# Mutating a minibinder against a Leifsonia PASTA domain-containing protein

The target was a PASTA domain-containing protein from an unclassified Leifsonia, and the sequence used may represent one domain of it.

Target sequence: MSPDPSNKELQRETAVVYRNEWQPVVEKIRFTQEGDRPGFGASWSVNAVATVLGVEYQVIIGPDIGPAYVGGSDVPPESPPTTPSGPLTVIYSDGTTEVIE

The binder began as this 92-residue miniprotein: QRRRRRNAGFIPESPETEEAKRVLLRYFARLLGRSPEEEARLLREMEIPIYYFPHTDAVIIDIFVRGETRALPYTLKKYEELLAEAERELAQ

Co-folded model of the target and the binder:
């Protein structure tokens, strides 16, 4: 039996999945609170602010769910699947920061 | 502008969507109600808008009641499983 990942580990995995599968040009992801699994069979998810091409987007993301853009903002432009990724700055809910190359 | 709103998580009205809302409303009221009176109140007051994000296959169900909100995110597959479970439970 594998140990369960911590909230921060799930935040990190979520950030990597978001860049790899959905938005390769994401510059920053800020997690302002911990994620959770809200019950009723829902996926683990976390609220975040993603900075894409200089614009901030409110989004619900998770390691097993695609992004859901919320808060009445527009959605970021889609990128072609072959778009190269750049470095990603992650600000975790505990206030620590990591740059993921 | 209208294209972006559709891509930002709106589900067009359809008979299937309205039926799903009715089923899920009854299911959530049963699960959240701590008494028959509370279940009846939730049936009258609770709103459960459903948003589908077609490019990412994410579904969000918001539960709104008396100014409080809980967002329930699903993949489309998990949403379909939820709806099937709700239908089974309500048929009993």
């Amino acid at each position: 039996m594998s140990p369960d990942p911590s909230n921060k580990e799930l935040q990190r995995e979520t950030a990597v999945v978001y860049r790899n599968e959905w938005q390769p040009v994401v510059e920053k992801i800020r997690f302002t609170q911990e994620g959770d699994r809200p019950g009723f069979g829902a996926s683990w998810s976390v609220n975040a602010v993603a900075t894409v091409l200089g614009v901030e987007y409110q989004v619900i993301i998770g390691p097993d769910i695609g992004p859901a853009y919320v808060g009445g903002s527009d959605v970021p432009p889609e990128s072609p699947p072959t778009t190269p990724s750049g470095p990603l700055t992650v600000i975790y809910s505990d206030g620590t920061t990591e740059v993921i190359e | 502008q209208r294209r972006r709103r559709r891509n930002a998580g709106f589900i067009p009205e359809s008979p299937e969507t309205e039926e799903a809302k009715r089923v899920l409303l009854r299911y959530f009221a049963r699960l959240l109600g701590r008494s028959p009176e509370e279940e009846a109140r939730l049936l009258r007051e609770m709103e459960i808008p459903i948003y589908y994000f077609p490019h990412t296959d994410a579904v969000i169900i918001d539960i709104f009641v008396r100014g409080e909100t809980r967002a329930l995110p699903y993949t489309l597959k998990k949403y379909e499983e939820l709806l099937a479970e709700a239908e089974r439970e309500l048929a009993q």

The site on the target consisted mostly of loops. One stretch ran from Arg37 to Ser45 and included Pro38, Phe40 and Ser43, while another ran from Asp64 to Val75. Target Trp22, in a helix, and target Ile60, in a strand, completed the surface.

Every structure and binding outcome here came from computation, with nothing measured. Each design added three binder mutations to the baseline, meaning the best design up to that point. Below, residues belong to the binder unless marked as the target's.

## Phe28Tyr, Ile60Gln and Leu82Ile

The first design, with Phe28Tyr, Ile60Gln and Leu82Ile, was predicted to be strongly deleterious. In the baseline, Phe28 in the first helix lay against target Phe40, which Leu82 in the third helix only grazed. Ile60, on the second strand, met target Ile60 and Ala68. Adding polar groups to two nonpolar contacts may have been costly, but the mutant could not be placed reliably on the target, so its contacts were unknown.

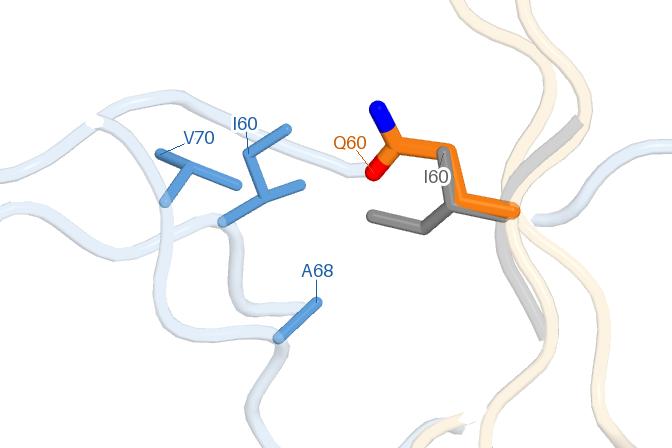
Binder Ile60Gln beside target Ile60, Ala68 and Val70, with the old side chain in gray, the new one in orange and target residues in blue. Throughout, dashed lines are the polar contacts of just the one model drawn; some don't hold up in repeat predictions, and the text doesn't count them.

## Leu31Ile, Arg70Glu and Thr75Leu

Combining Leu31Ile, Arg70Glu and Thr75Leu gave a large predicted loss. Leu31 had rested on target Phe40. On the third strand, Arg70 had brushed target Pro38 and Phe40, and Thr75 target Ser43, Asp64 and Ile65. No dependable complex emerged to show whether the β-branched residue in the helix, the charge reversal or the lost hydroxyl mattered most.

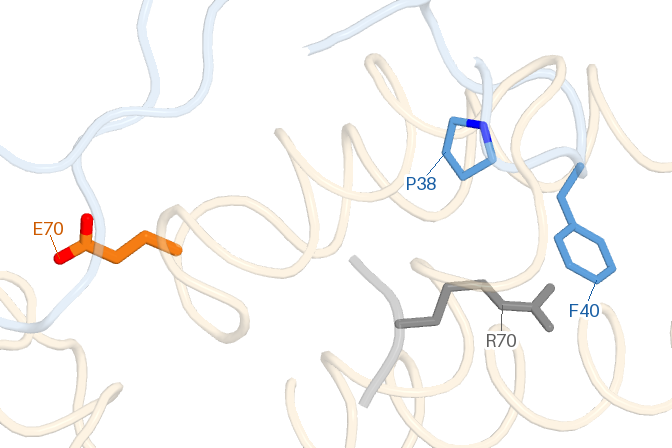
Arg70Glu near target Pro38 and Phe40, with the variant superimposed on the earlier design's pose.

## Phe28Leu, His55Arg and Ile60Val

Together, Phe28Leu, His55Arg and Ile60Val were predicted to be neutral. Leu28 still lay against target Phe40. Loop residue His55 had only skimmed target Trp22, whereas Arg55 formed a salt bridge with target Glu78 and a hydrogen bond to the backbone of target Pro76. Thr75 also gained contact with target Ile65. The shorter Val60, however, lost target Ile60 and hardly reached target Ala68. Gains and losses may have cancelled, and the mutations were not kept.

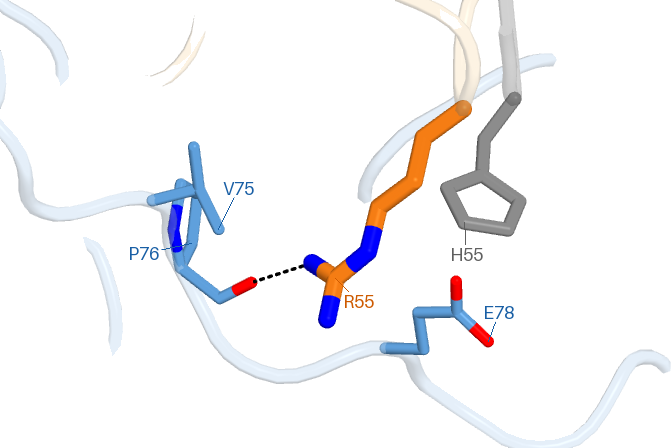
His55Arg with target Val75, Pro76 and Glu78.

## Leu32Ile, Thr56Pro and Ile60Gln

With Leu32Ile, Thr56Pro and Ile60Gln, the design was predicted to bind far more weakly. Leu32 had been another first-helix contact for target Phe40. Loop residue Thr56 had nestled against target Trp22, Gly66 and Pro67, hydrogen bonding to the backbone of the last. Proline has neither a hydroxyl nor a backbone NH to donate such a bond. That offered one possible cause, although the mutant's position on the target was uncertain.

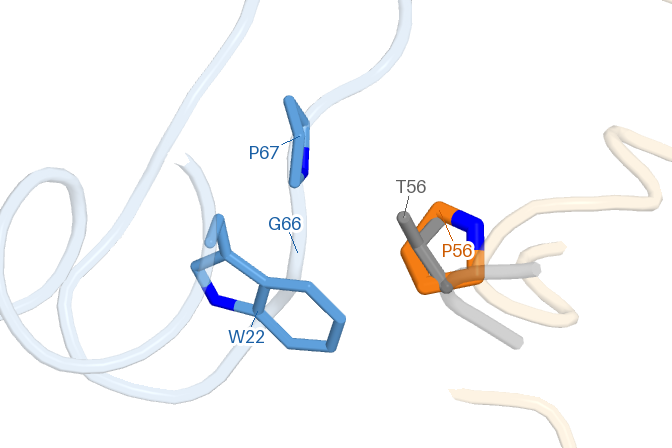
Thr56Pro beside target Trp22, Gly66 and Pro67.

## Leu32Phe, Phe53Leu and Tyr74Phe

A large predicted loss followed Leu32Phe, Phe53Leu and Tyr74Phe. Packing partners stayed the same: target Phe40 for position 32, target Ala68 for position 53 on the first strand, and target Phe40 through Ala42 for position 74 on the third. Removing the tyrosine hydroxyl, however, eliminated a hydrogen bond to the backbone of target Phe40, and Lys78 lost its bond to target Ser43. These polar links may have positioned the target loop in a way that packing alone could not.

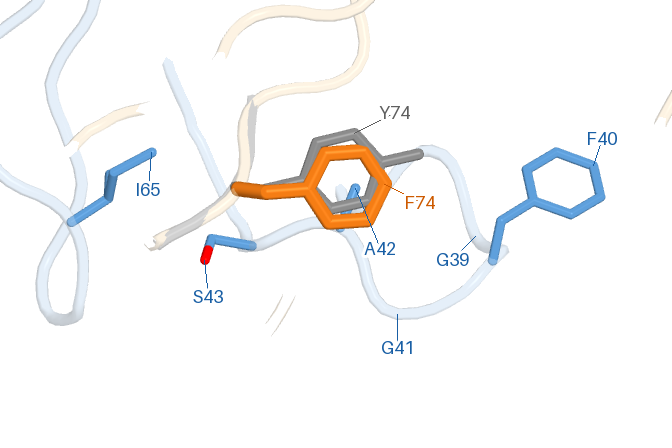
Tyr74Phe with target Gly39 through Ser43 and Ile65.

## His55Gly, Thr56Leu and Ala58Thr

His55Gly, Thr56Leu and Ala58Thr were predicted to be highly deleterious as a set. Position 55 remained marginal at target Trp22. Leu56 lay against target Trp22, Pro67 and Tyr69 but lacked threonine's backbone hydrogen bond. On the second strand, Thr58 bonded to the backbone of target Gly66, which alanine had only grazed. Extra packing by Ile63 and Leu72 did not rescue the design, perhaps because the lost bond or a more flexible glycine loop cost more.

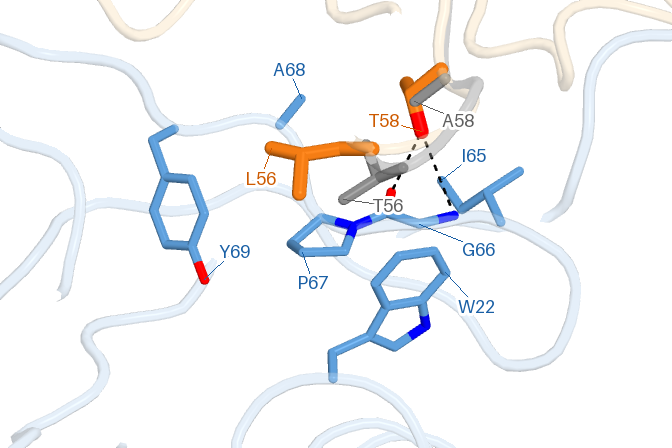
Thr56Leu and Ala58Thr with target Trp22 and Ile65 through Tyr69.

## Leu72Val, Pro73Trp and Lys78His

Predicted binding fell sharply with Leu72Val, Pro73Trp and Lys78His. On the third strand, Leu72 had contacted target Pro38 and Phe40, while Pro73 sat among target Pro38, Ser45, Ile60 and Ile65 and paired its backbone with target Ser43. Lys78, in the third helix, had bonded to the same serine. Tryptophan may have been too bulky for this space, though there was no trustworthy pose to confirm it.

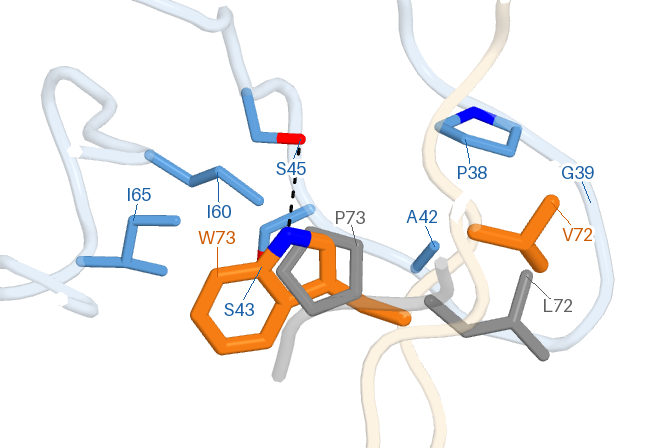
Pro73Trp and Leu72Val among target residues including Pro38, Ser43, Ser45, Ile60 and Ile65.

## Ala58Arg, Pro73Ala and Lys78Arg

The design carrying Ala58Arg, Pro73Ala and Lys78Arg was predicted to bind much more weakly. It altered both residues that had bonded to target Ser43 and put a long, charged side chain where alanine had sat close to target Gly66. Crowding there was plausible, but without a reliable complex the loss could not be assigned to one mutation.

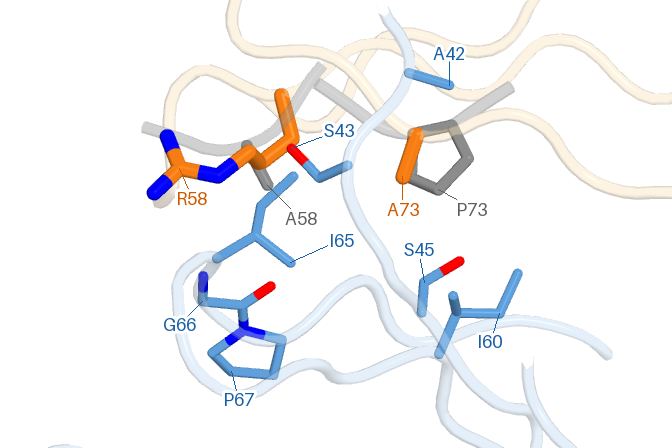
Pro73Ala and Ala58Arg with target residues including Ser43, Ser45, Ile65 and Gly66.

## Ala58Thr, Val65Asp and Lys78Glu

Ala58Thr, Val65Asp and Lys78Glu produced a predicted loss. Thr58 again bonded to the backbone of target Gly66. Glu78 kept the bond to target Ser43 while removing a positive charge near target Arg37, and Asn7 and Ile63 gained packing. These apparently helpful changes did not explain the result. Position 65 had no persistent target contact before or after, so aspartate, a poor strand former, may instead have unsettled the binder's second strand.

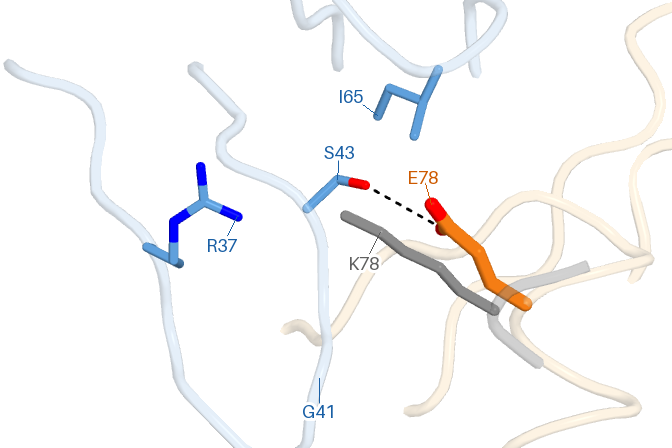
Lys78Glu near target Arg37, Gly41, Ser43 and Ile65.

## Gly9Lys, Leu31Ala and Ala71Thr

Gly9Lys, Leu31Ala and Ala71Thr produced a predicted gain. Loop position 9 still made no lasting target contact, and position 71 on the third strand still only brushed target Pro38 and Ile60. The smaller Ala31 stayed against target Phe40, now joined by Tyr27. Asn7 gained a hydrogen bond to the backbone of target Gly72 and contact with target Ser73.

Trimming Leu31 may have let the first helix settle more closely around the target's aromatic ring, although no design isolated that mutation. All three were carried forward as the new baseline.

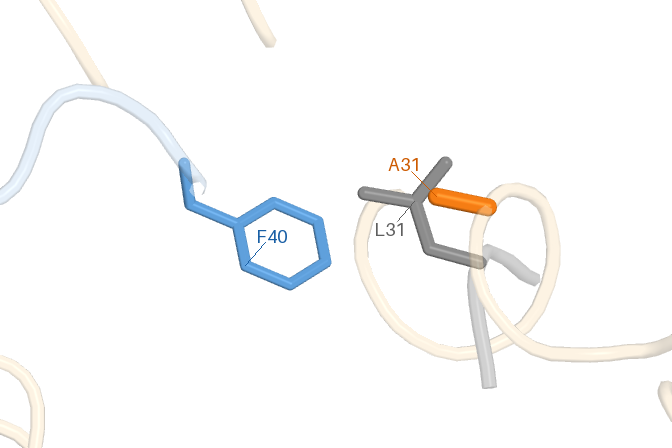
Leu31Ala beside target Phe40.

## Glu18Arg, Thr56Leu and Ile63Arg

Against the new baseline, Glu18Arg, Thr56Leu and Ile63Arg were predicted to be strongly deleterious. Neither Glu18 in the first helix nor Ile63 on the second strand had consistently touched the target, and the mutant had no credible bound position. Leu56 removed the hydroxyl suited to the backbone of target Pro67, and replacing hydrophobic Ile63 with a charge may also have disturbed the fold.

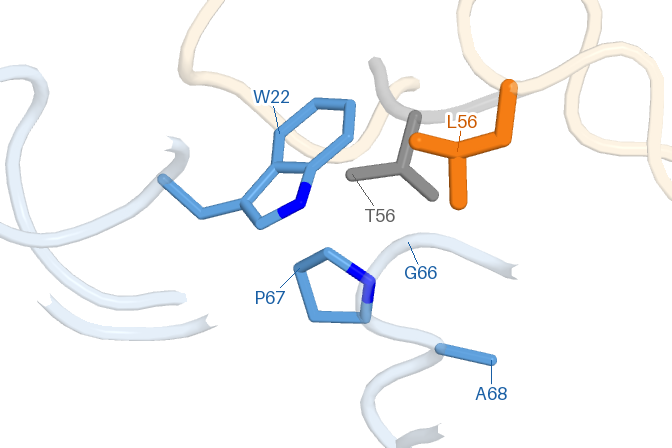
Thr56Leu with target Trp22, Gly66, Pro67 and Ala68.

## Asp57Gly, Ala58Thr and Pro73Ala

The design with Asp57Gly, Ala58Thr and Pro73Ala was predicted to bind more tightly. Position 57, at the start of the second strand, had no stable target contact in either form. Position 58 exchanged packing against target Ile65 for a hydrogen bond to the backbone of target Gly66. Ala73 gave up proline's contacts with target Pro38 and Ser45 but preserved the backbone pairing with target Ser43.

Threonine suits a strand and can satisfy an exposed backbone group, while glycine may have eased the adjoining turn. Both Ala58Thr and Pro73Ala had appeared in predicted losses, so the accompanying mutations evidently mattered. All three joined the baseline.

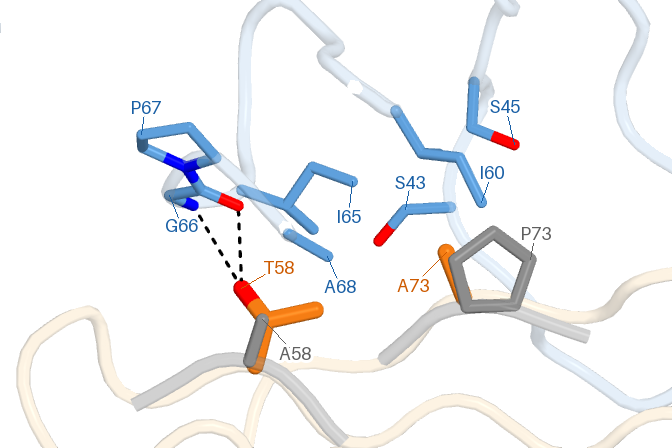
Pro73Ala and Ala58Thr with target Ser43, Ser45, Ile60 and Ile65 through Ala68.

## Arg6Asp, Phe53Met and Thr58Met

Weaker binding was predicted for Arg6Asp, Phe53Met and Thr58Met. Loop position 6 lost a faint contact with target Gly72, while Met53 retained target Ala68. Met58 lay against target Ile65 and Gly66 without threonine's hydrogen bond, suggesting that nonpolar bulk was a poor substitute for that link.

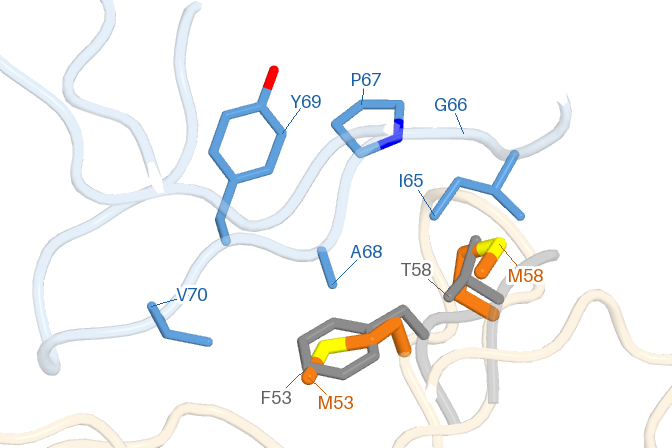
Thr58Met and Phe53Met along target Ile65 through Val70.

## Asn7Leu, Phe53His and Leu72Ala

The combination of Asn7Leu, Phe53His and Leu72Ala was predicted to be deleterious. Leu7 lost the hydrogen bond that this baseline's Asn7 made to the backbone of target Ser73, while His53 kept target Ala68. Leu72 had covered target Pro38, Phe40 and Ala42, but alanine only skimmed the first and last. The binder shifted, gaining a salt bridge from Arg70 to target Asp36 and losing Arg5's contact with target Val70. The new charge pair apparently could not offset the losses.

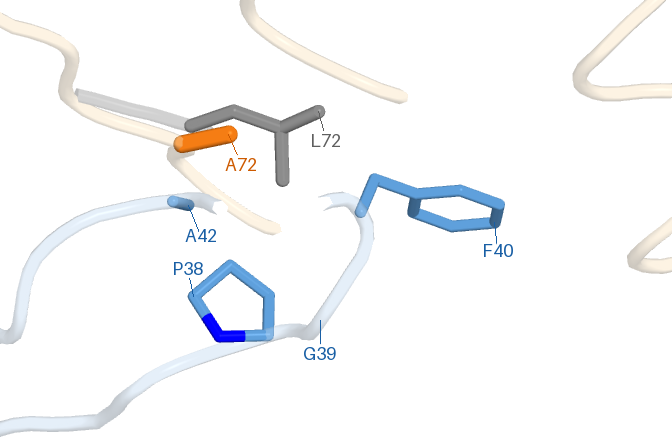
Leu72Ala with target Pro38, Gly39, Phe40 and Ala42.

## Thr56Tyr, Ile60Tyr and Thr71Phe

Introducing Thr56Tyr, Ile60Tyr and Thr71Phe led to a predicted loss. Tyr56 retained only target Trp22, forfeiting the bond to target Pro67. Tyr60 kept target Ala68 and bonded to the backbones of target Gly66 and Pro67, while Phe71 took over packing against target Ile60. The binder moved, adding contacts with target Asp64 and Ile65 but separating Phe53 from target Ala68. The three rings may have forced a poorer overall fit.

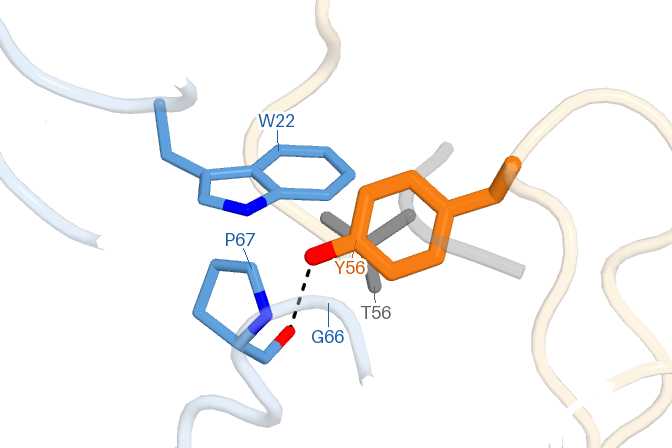
Thr56Tyr beside target Trp22, Gly66 and Pro67.

## Ala31Gly, Phe53Arg and Ala73Asn

Far weaker binding was predicted with Ala31Gly, Phe53Arg and Ala73Asn. The replaced residues had engaged target Phe40, Ala68 and Ser43, respectively, and no convincing complex was obtained for the mutant. Glycine may have loosened the helix, arginine brought charge to a nonpolar contact, and asparagine may have crowded the backbone pairing.

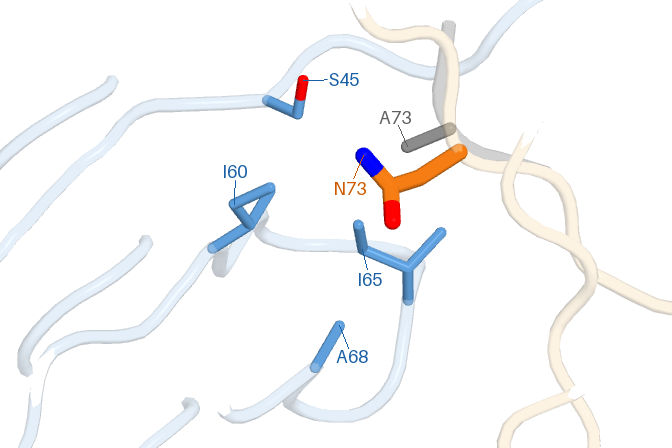
Ala73Asn near target Ser45, Ile60, Ile65 and Ala68, with the variant overlaid on the earlier design's pose.

## Arg6Ala, Phe28Thr and Arg70Tyr

Arg6Ala, Phe28Thr and Arg70Tyr were predicted to be deleterious. Ala6 lost the light touch on target Gly72, Thr28 scarcely reached target Phe40, and Tyr70 lost arginine's packing against target Pro38. Leucine at position 28 had preserved the Phe40 contact in a neutral design, so threonine was possibly too short or too polar.

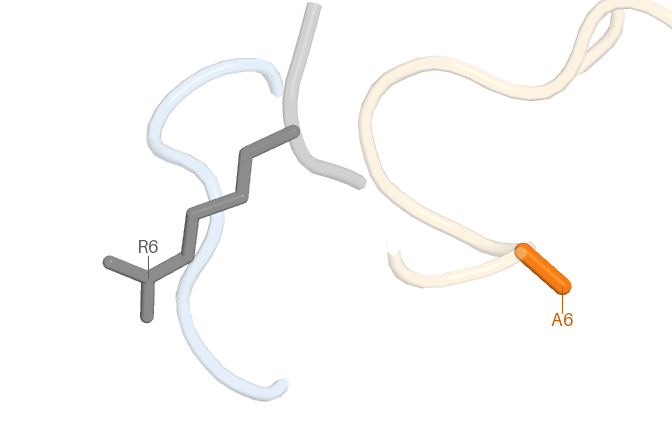
Arg6Ala, with the old binder overlaid on the new pose and no target residue near enough to draw.

## Phe53Val, Thr58Arg and Ile60Val

The predicted loss from Phe53Val, Thr58Arg and Ile60Val was large. Val53 still met target Ala68, but Val60 hardly touched it and lost target Ile60. Arg58 traded the bond to target Gly66 for packing against target Ile65. Added contacts from Asn7 and Tyr74 did not compensate. Ile60Val had earlier been part of a neutral design, so the missing bond, or shrinking two neighbors of target Ala68 at once, may have made the difference.

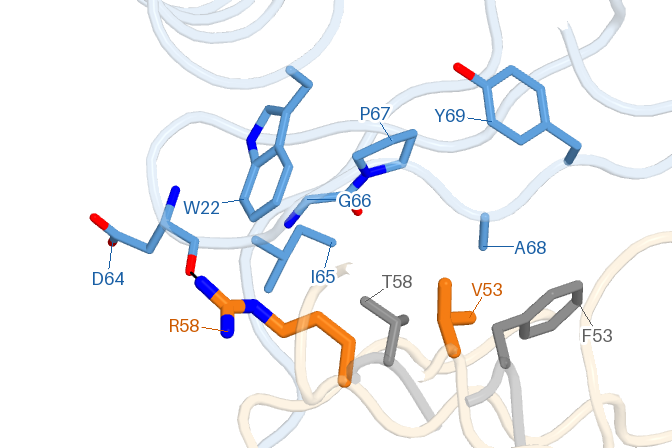
Thr58Arg and Phe53Val with target Trp22 and Asp64 through Tyr69.

## Asn7Gln, His55Tyr and Ile60Asp

With Asn7Gln, His55Tyr and Ile60Asp, the design was predicted to bind much more weakly. Gln7 lay against target Tyr69 and Val75 instead of bonding to target Ser73, and Tyr55 remained peripheral, grazing target Trp22 and Glu78. Asp60 made little contact with target Ile60 and Ala68. Placing a carboxylate beside that nonpolar patch was a likely contributor.

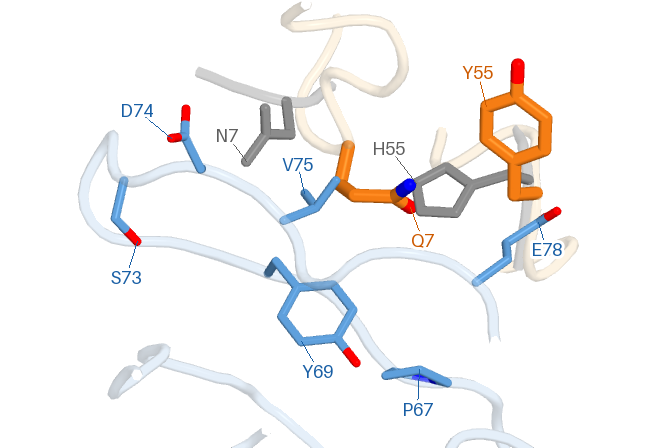
Asn7Gln and His55Tyr with target residues including Tyr69, Ser73, Val75 and Glu78.

## Gly9Lys, Leu31Ala, Asp57Gly, Ala58Thr, Ala71Thr and Pro73Ala

The best design overall carried these six mutations. It was predicted to bind far more tightly than the starting design, with a confidently modelled interface.

Final sequence: QRRRRRNAKFIPESPETEEAKRVLLRYFARALGRSPEEEARLLREMEIPIYYFPHTGTVIIDIFVRGETRTLAYTLKKYEELLAEAERELAQ

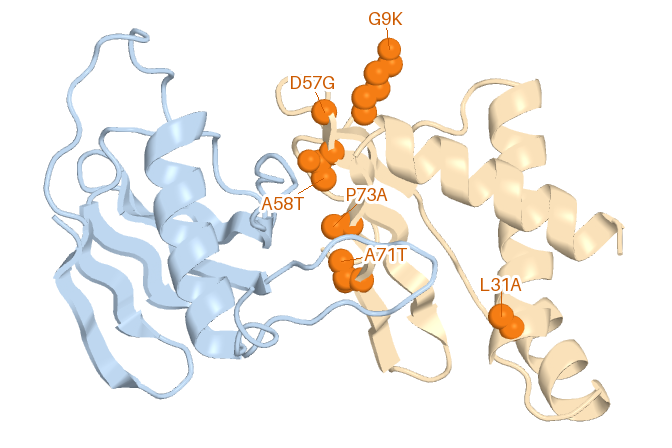
The whole final complex, with the target in pale blue, the binder in pale orange and side chains that differ from the start as orange spheres.

## What this target wanted from a binder

Because mutations came in threes, preferences at single positions remained inferences. The predictions favored a nonpolar cradle for target Phe40, built from Tyr27, Phe28, a small Ala31, Leu32 and Leu72. They also favored substantial hydrophobic residues at positions 53 and 60, facing target Ala68 and, for the latter, target Ile60.

Around these patches, the favored designs hydrogen bonded to the target's loop backbone: Thr56 to target Pro67, Thr58 to target Gly66, Tyr74 to target Phe40 and Asn7 to target Ser73. A compact alanine or proline at position 73 paired its backbone with target Ser43, which Lys78 also engaged.

The predictions disfavored removing those hydroxyls, adding bulk at positions 56, 58 or 73, putting polar residues at position 60, and sharply shortening residues 28 or 72. New charges at hydrophobic strand positions 63 and 65 also accompanied predicted losses. Extra contacts elsewhere seldom made up for a lost hydrogen bond to the target's backbone.